# An antibody Fv against a bacterial acylphosphatase

The surface we are looking at belongs to a bacterial acylphosphatase. The antibody covers one helix, the end of another and the adjoining loops, a patch where acidic and basic side chains surround small nonpolar ones.

Here is the target: MPQLFTITGRVQGVGFRAFTKDVAEEIGIRGWVRNRADGSVEALADGDLDAFEARLRKGPPASRVEGVTRTPSDEPVGDGFAIRR

And here is the starting antibody: VH: QVHLVQSGSELKKPGASVKVSCKASGYTFTKYRMKWVRQAPGQGLEWMGWILPRTGKTAYAQGFTGRFVFSLDTSVDTAFLEISSLKTEDTGIYYCATDVTNRGEEIPQSSANFAVWGRGTLVTVSS VL: QSVLTQPPSASGTPGQSVNISCSGSSSDIEYAYVYWYQQLPGTAPKLLIYRNNQRPSGVPDRFSGSKSDTSASLAISGLRSEDEADYYCATLDVNGPAVLFGGGTKLTVL

The predicted pose of the binder on its target:
Amino acid sequence: MPQLFTITGRVQGVGFRAFTKDVAEEIGIRGWVRNRADGSVEALADGDLDAFEARLRKGPPASRVEGVTRTPSDEPVGDGFAIRR
Amino acid sequence: QVHLVQSGSELKKPGASVKVSCKASGYTFTKYRMKWVRQAPGQGLEWMGWILPRTGKTAYAQGFTGRFVFSLDTSVDTAFLEISSLKTEDTGIYYCATDVTNRGEEIPQSSANFAVWGRGTLVTVSS
Amino acid sequence: QSVLTQPPSASGTPGQSVNISCSGSSSDIEYAYVYWYQQLPGTAPKLLIYRNNQRPSGVPDRFSGSKSDTSASLAISGLRSEDEADYYCATLDVNGPAVLFGGGTKLTVL
Repeated sequence: MPQLFTITGRVQGVGFRAFTKDVAEEIGIRGWVRNRADGSVEALADGDLDAFEARLRKGPPASRVEGVTRTPSDEPVGDGFAIRR
Repeated sequence: QVHLVQSGSELKKPGASVKVSCKASGYTFTKYRMKWVRQAPGQGLEWMGWILPRTGKTAYAQGFTGRFVFSLDTSVDTAFLEISSLKTEDTGIYYCATDVTNRGEEIPQSSANFAVWGRGTLVTVSS
Repeated sequence: QSVLTQPPSASGTPGQSVNISCSGSSSDIEYAYVYWYQQLPGTAPKLLIYRNNQRPSGVPDRFSGSKSDTSASLAISGLRSEDEADYYCATLDVNGPAVLFGGGTKLTVL
């Protein structure tokens, strides 16, 4: 089942979406990632979600991740992983 | 029920090749990684890598990036491990494993989750 | 190469409790879940604990797991002779797609 991730902290303007897409392609995650207006990053993901979470908790070098939460989602996932606006 | 049935033991000489099979049943083969683990005689478990059947994507542990090849035949839900240029150090039991439980319940997908294991294939490499 | 360290052996008598430790780098164990596997003599390993402290169906509650920032522990209470086995921890390497196994702990029940 796909899950919706919310990543909080210093996570925008630090290459987080590009990092997330790179991780997703490396481990075969389907879904998307986007910035939210409240400063968080949001991702829909299906696949090895525990590996995805662990990589996101570390984040890219310029980031400081303060929280990662995930909730089940009914949203269908496509075949790849995209950055959305 | 989820089952992983592995091919029988192999006795080989150094320099030969071997292909171990792992036939899966009881779940959607293309949705879950197939994982491979080696255990040398009297030693611990070594993660070798995984293959994701949906895409064919692989990951290999550092020591397994050369002579070890994972492959699939999705028409018969079977994963393969091929080892070329066999060395005596390759002697051991080779396990396949997957994330899916026999009740299909709840244990999350994870590359570190080895929920169902094959019984192992002993490969002996000796002169 | 292995970043997960376990004691090579542990022992106890029937009815006692034992803990088996698993230590590694703070980034691996802090950010990733820990799994435990039991391997009875002559058999394939079996999932014992997933996601730090969860038991699959069929695993008795005398097996329990815990985790701190840099270490995890498997506790076995009410030891029985059938608990004599090798025990392995596992986690993800947070720098890539790799999985790490501990070196294993041979538990003897005296």

Residues are numbered sequentially along each chain, without an antibody numbering scheme. Every structure and outcome here is a computed prediction, plausible but untested by experiment.

At the outset, the heavy chain lies over target Glu26, Ile27 and Arg30 and reaches the loop around Asp48. The light chain follows the target helix from Asp50 to Lys58. We compare each variant with the running best, beginning with this design.

## The heavy-chain loops and their light-chain neighbours

We begin with heavy-chain Q109G and light-chain L92N, and the pair ranks better. Gln109 rested against target Gly47, whereas Gly109 makes a backbone-to-backbone hydrogen bond with target Leu49, perhaps because glycine bends more freely. Asn92 keeps leucine's contact with target Ala51, while light-chain Val94 and Pro97 settle against target Ala54 and Glu26, respectively. We cannot divide the credit, and both substitutions go forward.

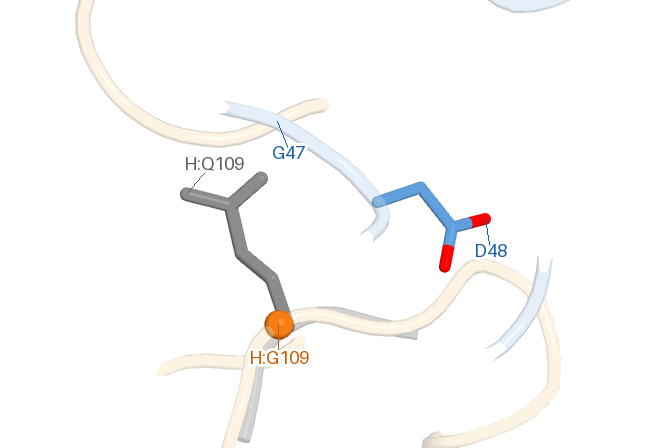
Heavy-chain Q109G beside target Gly47 and Asp48, with the old side chain in gray, the new in orange and target residues in blue. In every panel, a dashed line is a polar contact in that particular model; the text follows the consensus of the predictions, so the two can differ.

Heavy-chain R54N leaves predicted affinity about the same. Arg54 lies against target Arg30, positive charge beside positive charge, and asparagine makes no lasting contact. Lost packing may offset the relief from repulsion. The running best keeps its arginine.

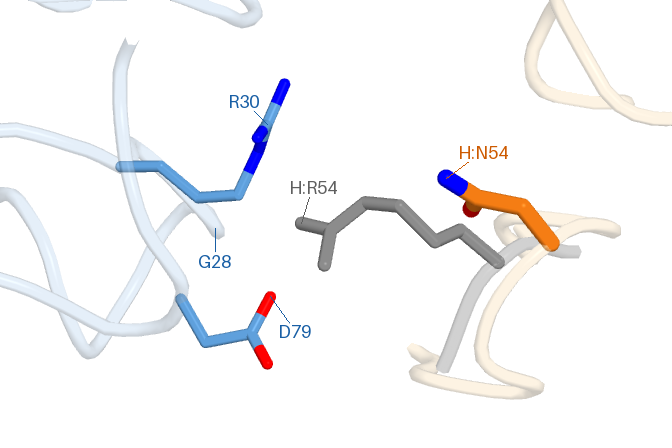
Heavy-chain R54N with target Gly28, Arg30 and Asp79.

In the same loop, heavy-chain L52P ranks far worse. Leu52 only grazes target Gly28, but proline loses more than that: heavy-chain Trp50 leaves target Ile27, and heavy-chain Arg54 leaves target Arg30. Proline restricts the backbone and lacks an amide hydrogen, so it probably reshapes CDR-H2.

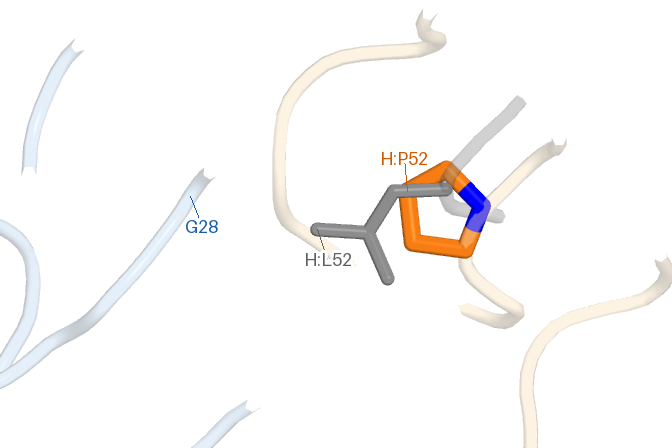
Heavy-chain L52P near target Gly28.

With light-chain A32P, predicted affinity falls. Alanine just brushes target Ala54, while proline sits against both Ala54 and Arg57. So we have more contact and a poorer result, possibly because the ring strains CDR-L1.

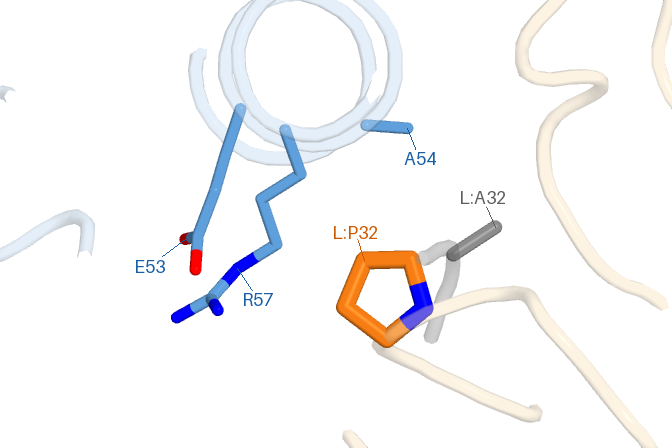
Light-chain A32P facing target Glu53, Ala54 and Arg57.

Now we combine heavy-chain E106Q with light-chain Q54E and G96A, and the variant ranks far worse. Heavy-chain position 106 loses a faint contact with target Met1, and light-chain position 54 has no stable partner either way. The clearest loss is the backbone hydrogen bond from Gly96 to target Arg55, though this variant cannot assign the blame.

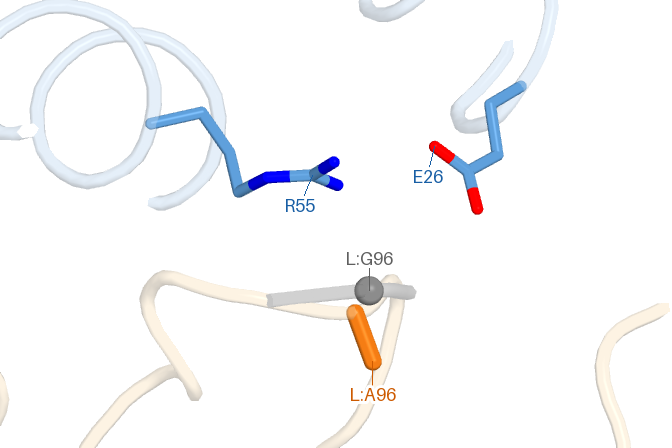
Light-chain G96A with target Glu26 and Arg55.

Together, heavy-chain K57E and G109S are predicted to be very harmful. Lys57 hydrogen-bonded to the backbone of target Glu25 and lay against Glu26, while Gly109 bonded to target Leu49. The variant cannot be placed reliably on the target, so its contacts are unknown. Bringing a glutamate up to an acidic patch is one plausible problem.

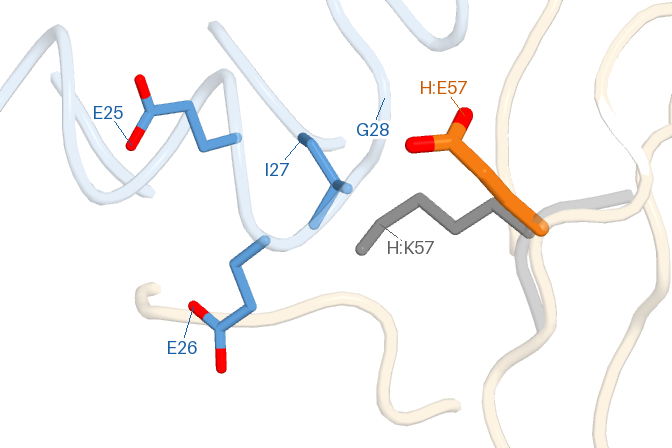
Heavy-chain K57E, overlaid on the earlier design's pose, near target Glu25, Glu26, Ile27 and Gly28.

## Around target Asp48

Heavy-chain R33N ranks better. Arg33 made a hydrogen bond to the backbone of target Ile27 and a salt bridge with Asp48, which the shorter asparagine scarcely reaches. Heavy-chain Lys35 takes over the salt bridge, heavy-chain Ser111 loses its hydrogen bonds to Asp48, and heavy-chain Asp99 brings a like charge close.

That exchange is no obvious gain. Perhaps removing a bulky arginine lets the surfaces fit more comfortably. Asn33 joins the running best.

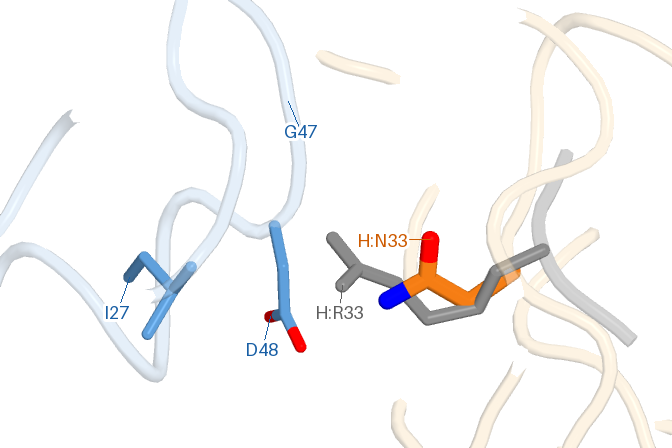
Heavy-chain R33N with target Ile27, Gly47 and Asp48.

## CDR-L3 and the adjoining heavy-chain loops

Predicted affinity falls sharply with light-chain P97Y. Pro97 rested on target Glu26, and the tyrosine variant has no trustworthy modelled arrangement. A large aromatic ring may not fit here, or the loop may need proline's rigidity.

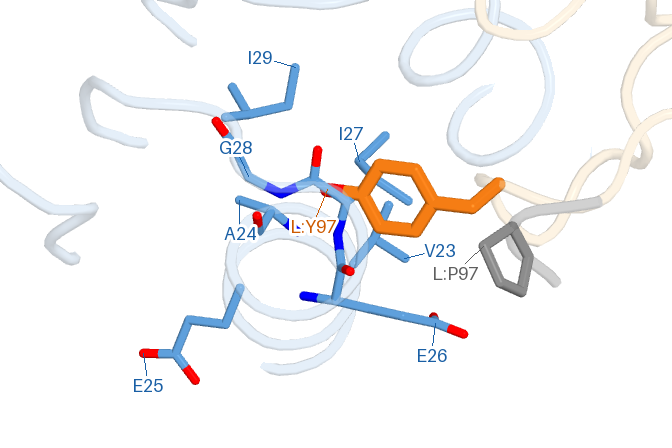
Light-chain P97Y, overlaid on the earlier design's pose, beside target Val23 through Ile29.

Next comes light-chain G96A on its own, and it ranks worse. Again the backbone hydrogen bond to target Arg55 dwindles to a glancing contact, and new packing between light-chain Asn95 and target Lys58 apparently does not compensate. In this setting, glycine may help the backbone reach its partner. It stays in the running best.

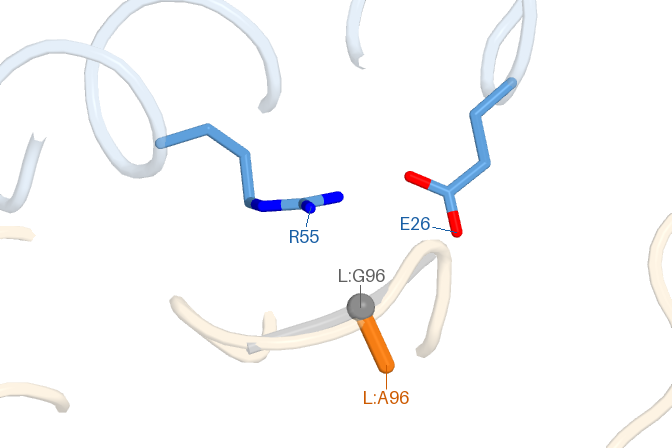
Light-chain G96A near target Glu26 and Arg55.

Heavy-chain L52Y paired with light-chain N95F ranks far worse. Leu52 skimmed target Gly28, and Asn95 hydrogen-bonded to target Lys58, something a phenylalanine side chain cannot do. Both substitutions also add bulk, but the modelled complex is too uncertain to show which matters.

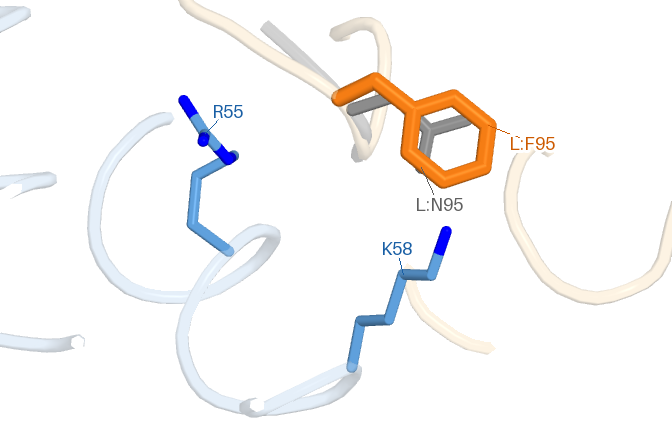
Light-chain N95F, overlaid on the earlier design's pose, with target Arg55 and Lys58.

Heavy-chain L52Y appears again with heavy-chain K31L, and predicted affinity falls steeply. Position 31 has no lasting target contact before or after, and Tyr52 loses leucine's light touch on target Gly28. Target Asp48 trades its salt bridge with heavy-chain Lys35 for hydrogen bonds with heavy-chain Ser111, while heavy-chain Ser110 meets target Asp50. The effect looks indirect, and Tyr52 is a suspect, though it is not tested alone.

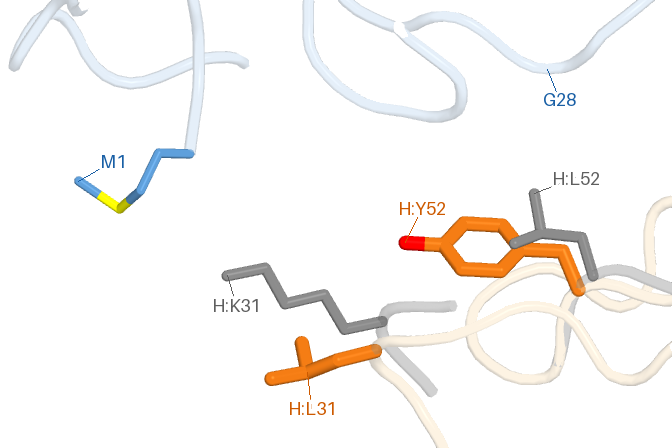
Heavy-chain L52Y and K31L with target Met1 and Gly28.

Light-chain N92F is predicted to be harmful. Asparagine sits against target Ala51, and phenylalanine extends that contact to Asp50. Covering a carboxylate with a nonpolar ring can displace water without replacing its hydrogen bonds, which may be the cost here.

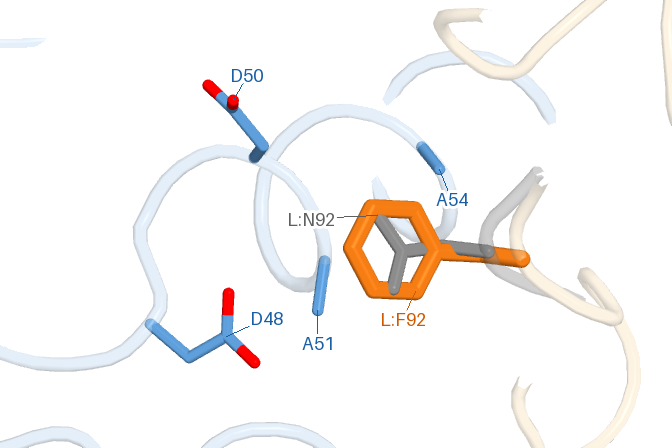
Light-chain N92F among target Asp48, Asp50, Ala51 and Ala54.

Over in CDR-H3, heavy-chain G109A with S111G ranks worse. In the running best, Gly109 by now only brushes target Gln3, and Ser111 skims target Leu49 and Asp50. Ala109 makes faint contacts from target Asp48 to Asp50, and Gly111 gains a backbone hydrogen bond to Asp48. These contacts do not explain the decline, though moving a glycine may alter the loop's preferred shape.

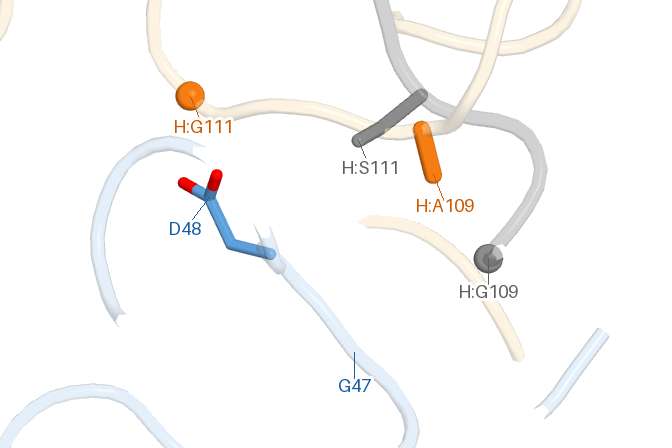
Heavy-chain G109A and S111G near target Gly47 and Asp48, with the old binder overlaid on the new pose.

## Along the target helix and across both chains

Heavy-chain R54Q with light-chain Y31Q and Y33W ranks far worse. Arg54 had a hydrogen bond to the backbone of target Gly28. Tyr31 lay against target Arg57 and Lys58, and Tyr33 against target Asp50 and Glu53, hydrogen-bonding to the latter. No dependable placement emerges for the variant. Since position 54 tolerated asparagine earlier, we might suspect the loss of the tyrosines, which offer both a flat face and a hydroxyl.

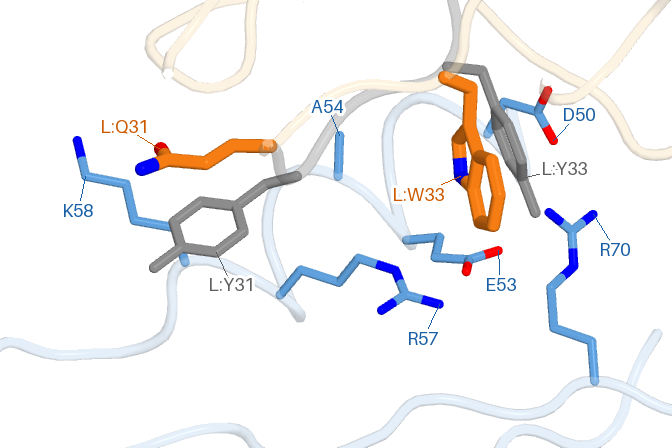
Light-chain Y33W and Y31Q with target Asp50, Glu53, Arg57 and Lys58.

The light-chain pair R51D and V94I is predicted to be strongly harmful. Arg51 formed a salt bridge with target Asp50, although close to target Arg70. Val94 nestled against target Ala54 and Lys58, with a backbone hydrogen bond to Arg55. The new contacts cannot be modelled with confidence. Asp51 could repel target Asp50, and the larger isoleucine could crowd the helix.

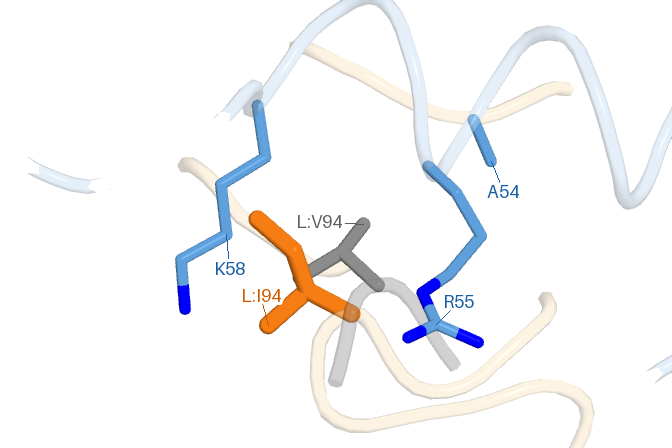
Light-chain V94I, overlaid on the earlier design's pose, beside target Ala54, Arg55 and Lys58.

With heavy-chain V100A and E106K plus light-chain G96A, predicted affinity rises. Neither heavy-chain position holds a stable target contact before or after, and Ala96 once more gives up the hydrogen bond to target Arg55. The contacts therefore leave the gain unexplained.

Because G96A alone ranks worse, the heavy-chain substitutions presumably outweigh or alter its effect, perhaps through loop shape or longer-range attraction to the target's acidic residues. All three go forward.

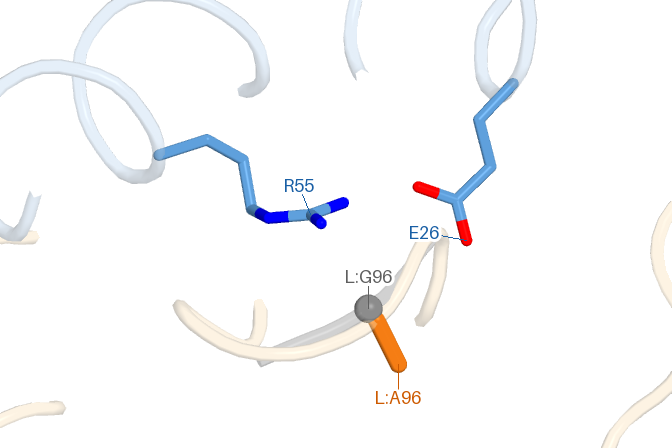
Light-chain G96A alongside target Glu26 and Arg55.

Heavy-chain W50I and L52T with light-chain N92D rank far worse. Trp50 covered target Ile27, whereas isoleucine merely grazes Asp48. Thr52 loses touch with target Gly28, and heavy-chain Arg54 loses its hydrogen bond there. Asp92 still meets target Ala51, but puts a negative charge near Asp50. Any of these could outweigh the backbone hydrogen bonds that heavy-chain Gly109 gains with target Leu49 and Asp50.

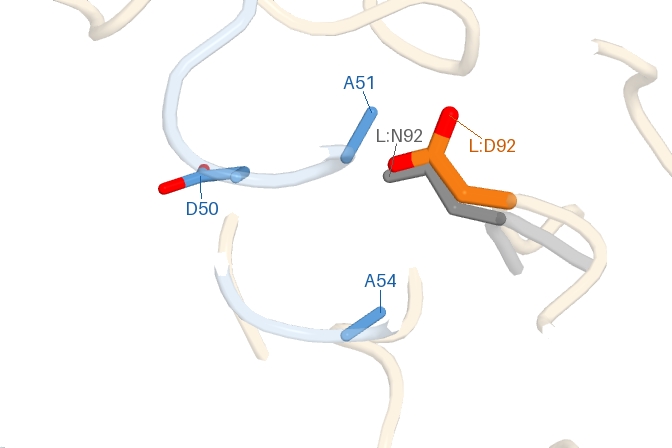
Light-chain N92D with target Asp50, Ala51 and Ala54.

Heavy-chain A100V with light-chain V94A ranks worse. The restored Val100 has no lasting target contact, and Ala94 keeps valine's contacts with target Ala54, Arg55 and Lys58. Unchanged partners tell us little: alanine may fill the space at 94 less well, valine at 100 may suit CDR-H3 less well, or both.

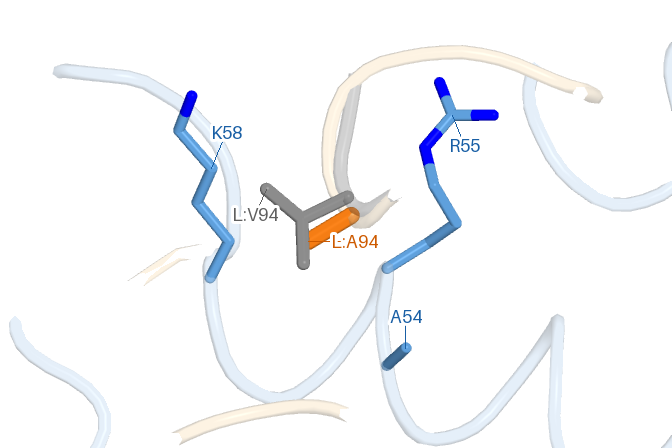
Light-chain V94A facing target Ala54, Arg55 and Lys58.

## The whole interface

The best design overall carries heavy-chain R33N, V100A, E106K and Q109G, with light-chain L92N and G96A. It ranks far better than the start, and its interface is predicted with confidence.

Here is its sequence: VH: QVHLVQSGSELKKPGASVKVSCKASGYTFTKYNMKWVRQAPGQGLEWMGWILPRTGKTAYAQGFTGRFVFSLDTSVDTAFLEISSLKTEDTGIYYCATDATNRGEKIPGSSANFAVWGRGTLVTVSS VL: QSVLTQPPSASGTPGQSVNISCSGSSSDIEYAYVYWYQQLPGTAPKLLIYRNNQRPSGVPDRFSGSKSDTSASLAISGLRSEDEADYYCATNDVNAPAVLFGGGTKLTVL

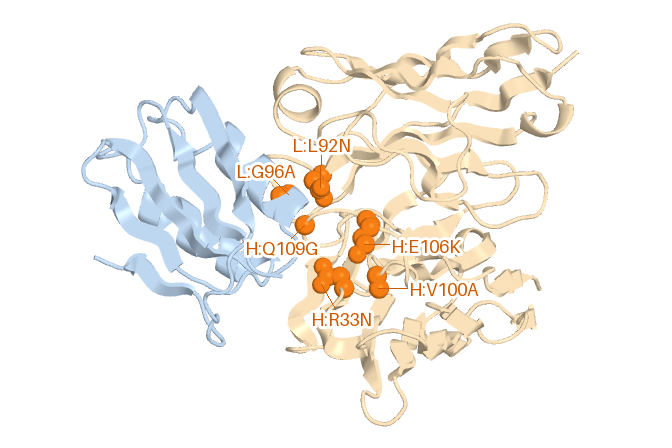
The final complex, with the target in pale blue, the binder in pale orange and side chains that differ from the start as orange spheres.

So what does this target want from a binder? Along its Asp50 to Lys58 helix, the predictions favor aromatic packing with polar partners. Light-chain Tyr31 lies on target Arg57 and Lys58, light-chain Tyr33 and Tyr35 hydrogen-bond to target Glu53 and Asp50, respectively, and light-chain Arg51 gives Asp50 a countercharge. In CDR-L3 they favor compact, uncharged side chains, namely Asn92, Val94, Asn95 and Pro97.

Across target Glu25 to Gly28, the favored design keeps a large aromatic at heavy-chain position 50, leucine at 52 and a positive charge at 57. Near target Asp48, it has asparagine at heavy-chain position 33 and small residues at 109 and 110, with Ser110 bonding to the backbone of target Gly47. Many of these preferences rest on combined substitutions or on contacts alone, and heavy-chain Ala100 and Lys106 with light-chain Ala96 are supported only as a set.

The predictions argue against proline at heavy-chain 52 or light-chain 32, and against large rings at light-chain 92 or 97. Less directly, they disfavor acidic side chains facing target Glu26 or Asp50. Above all, they favor loops that fit as a whole, since an added contact can accompany a fall in predicted affinity and a lost one can accompany a rise.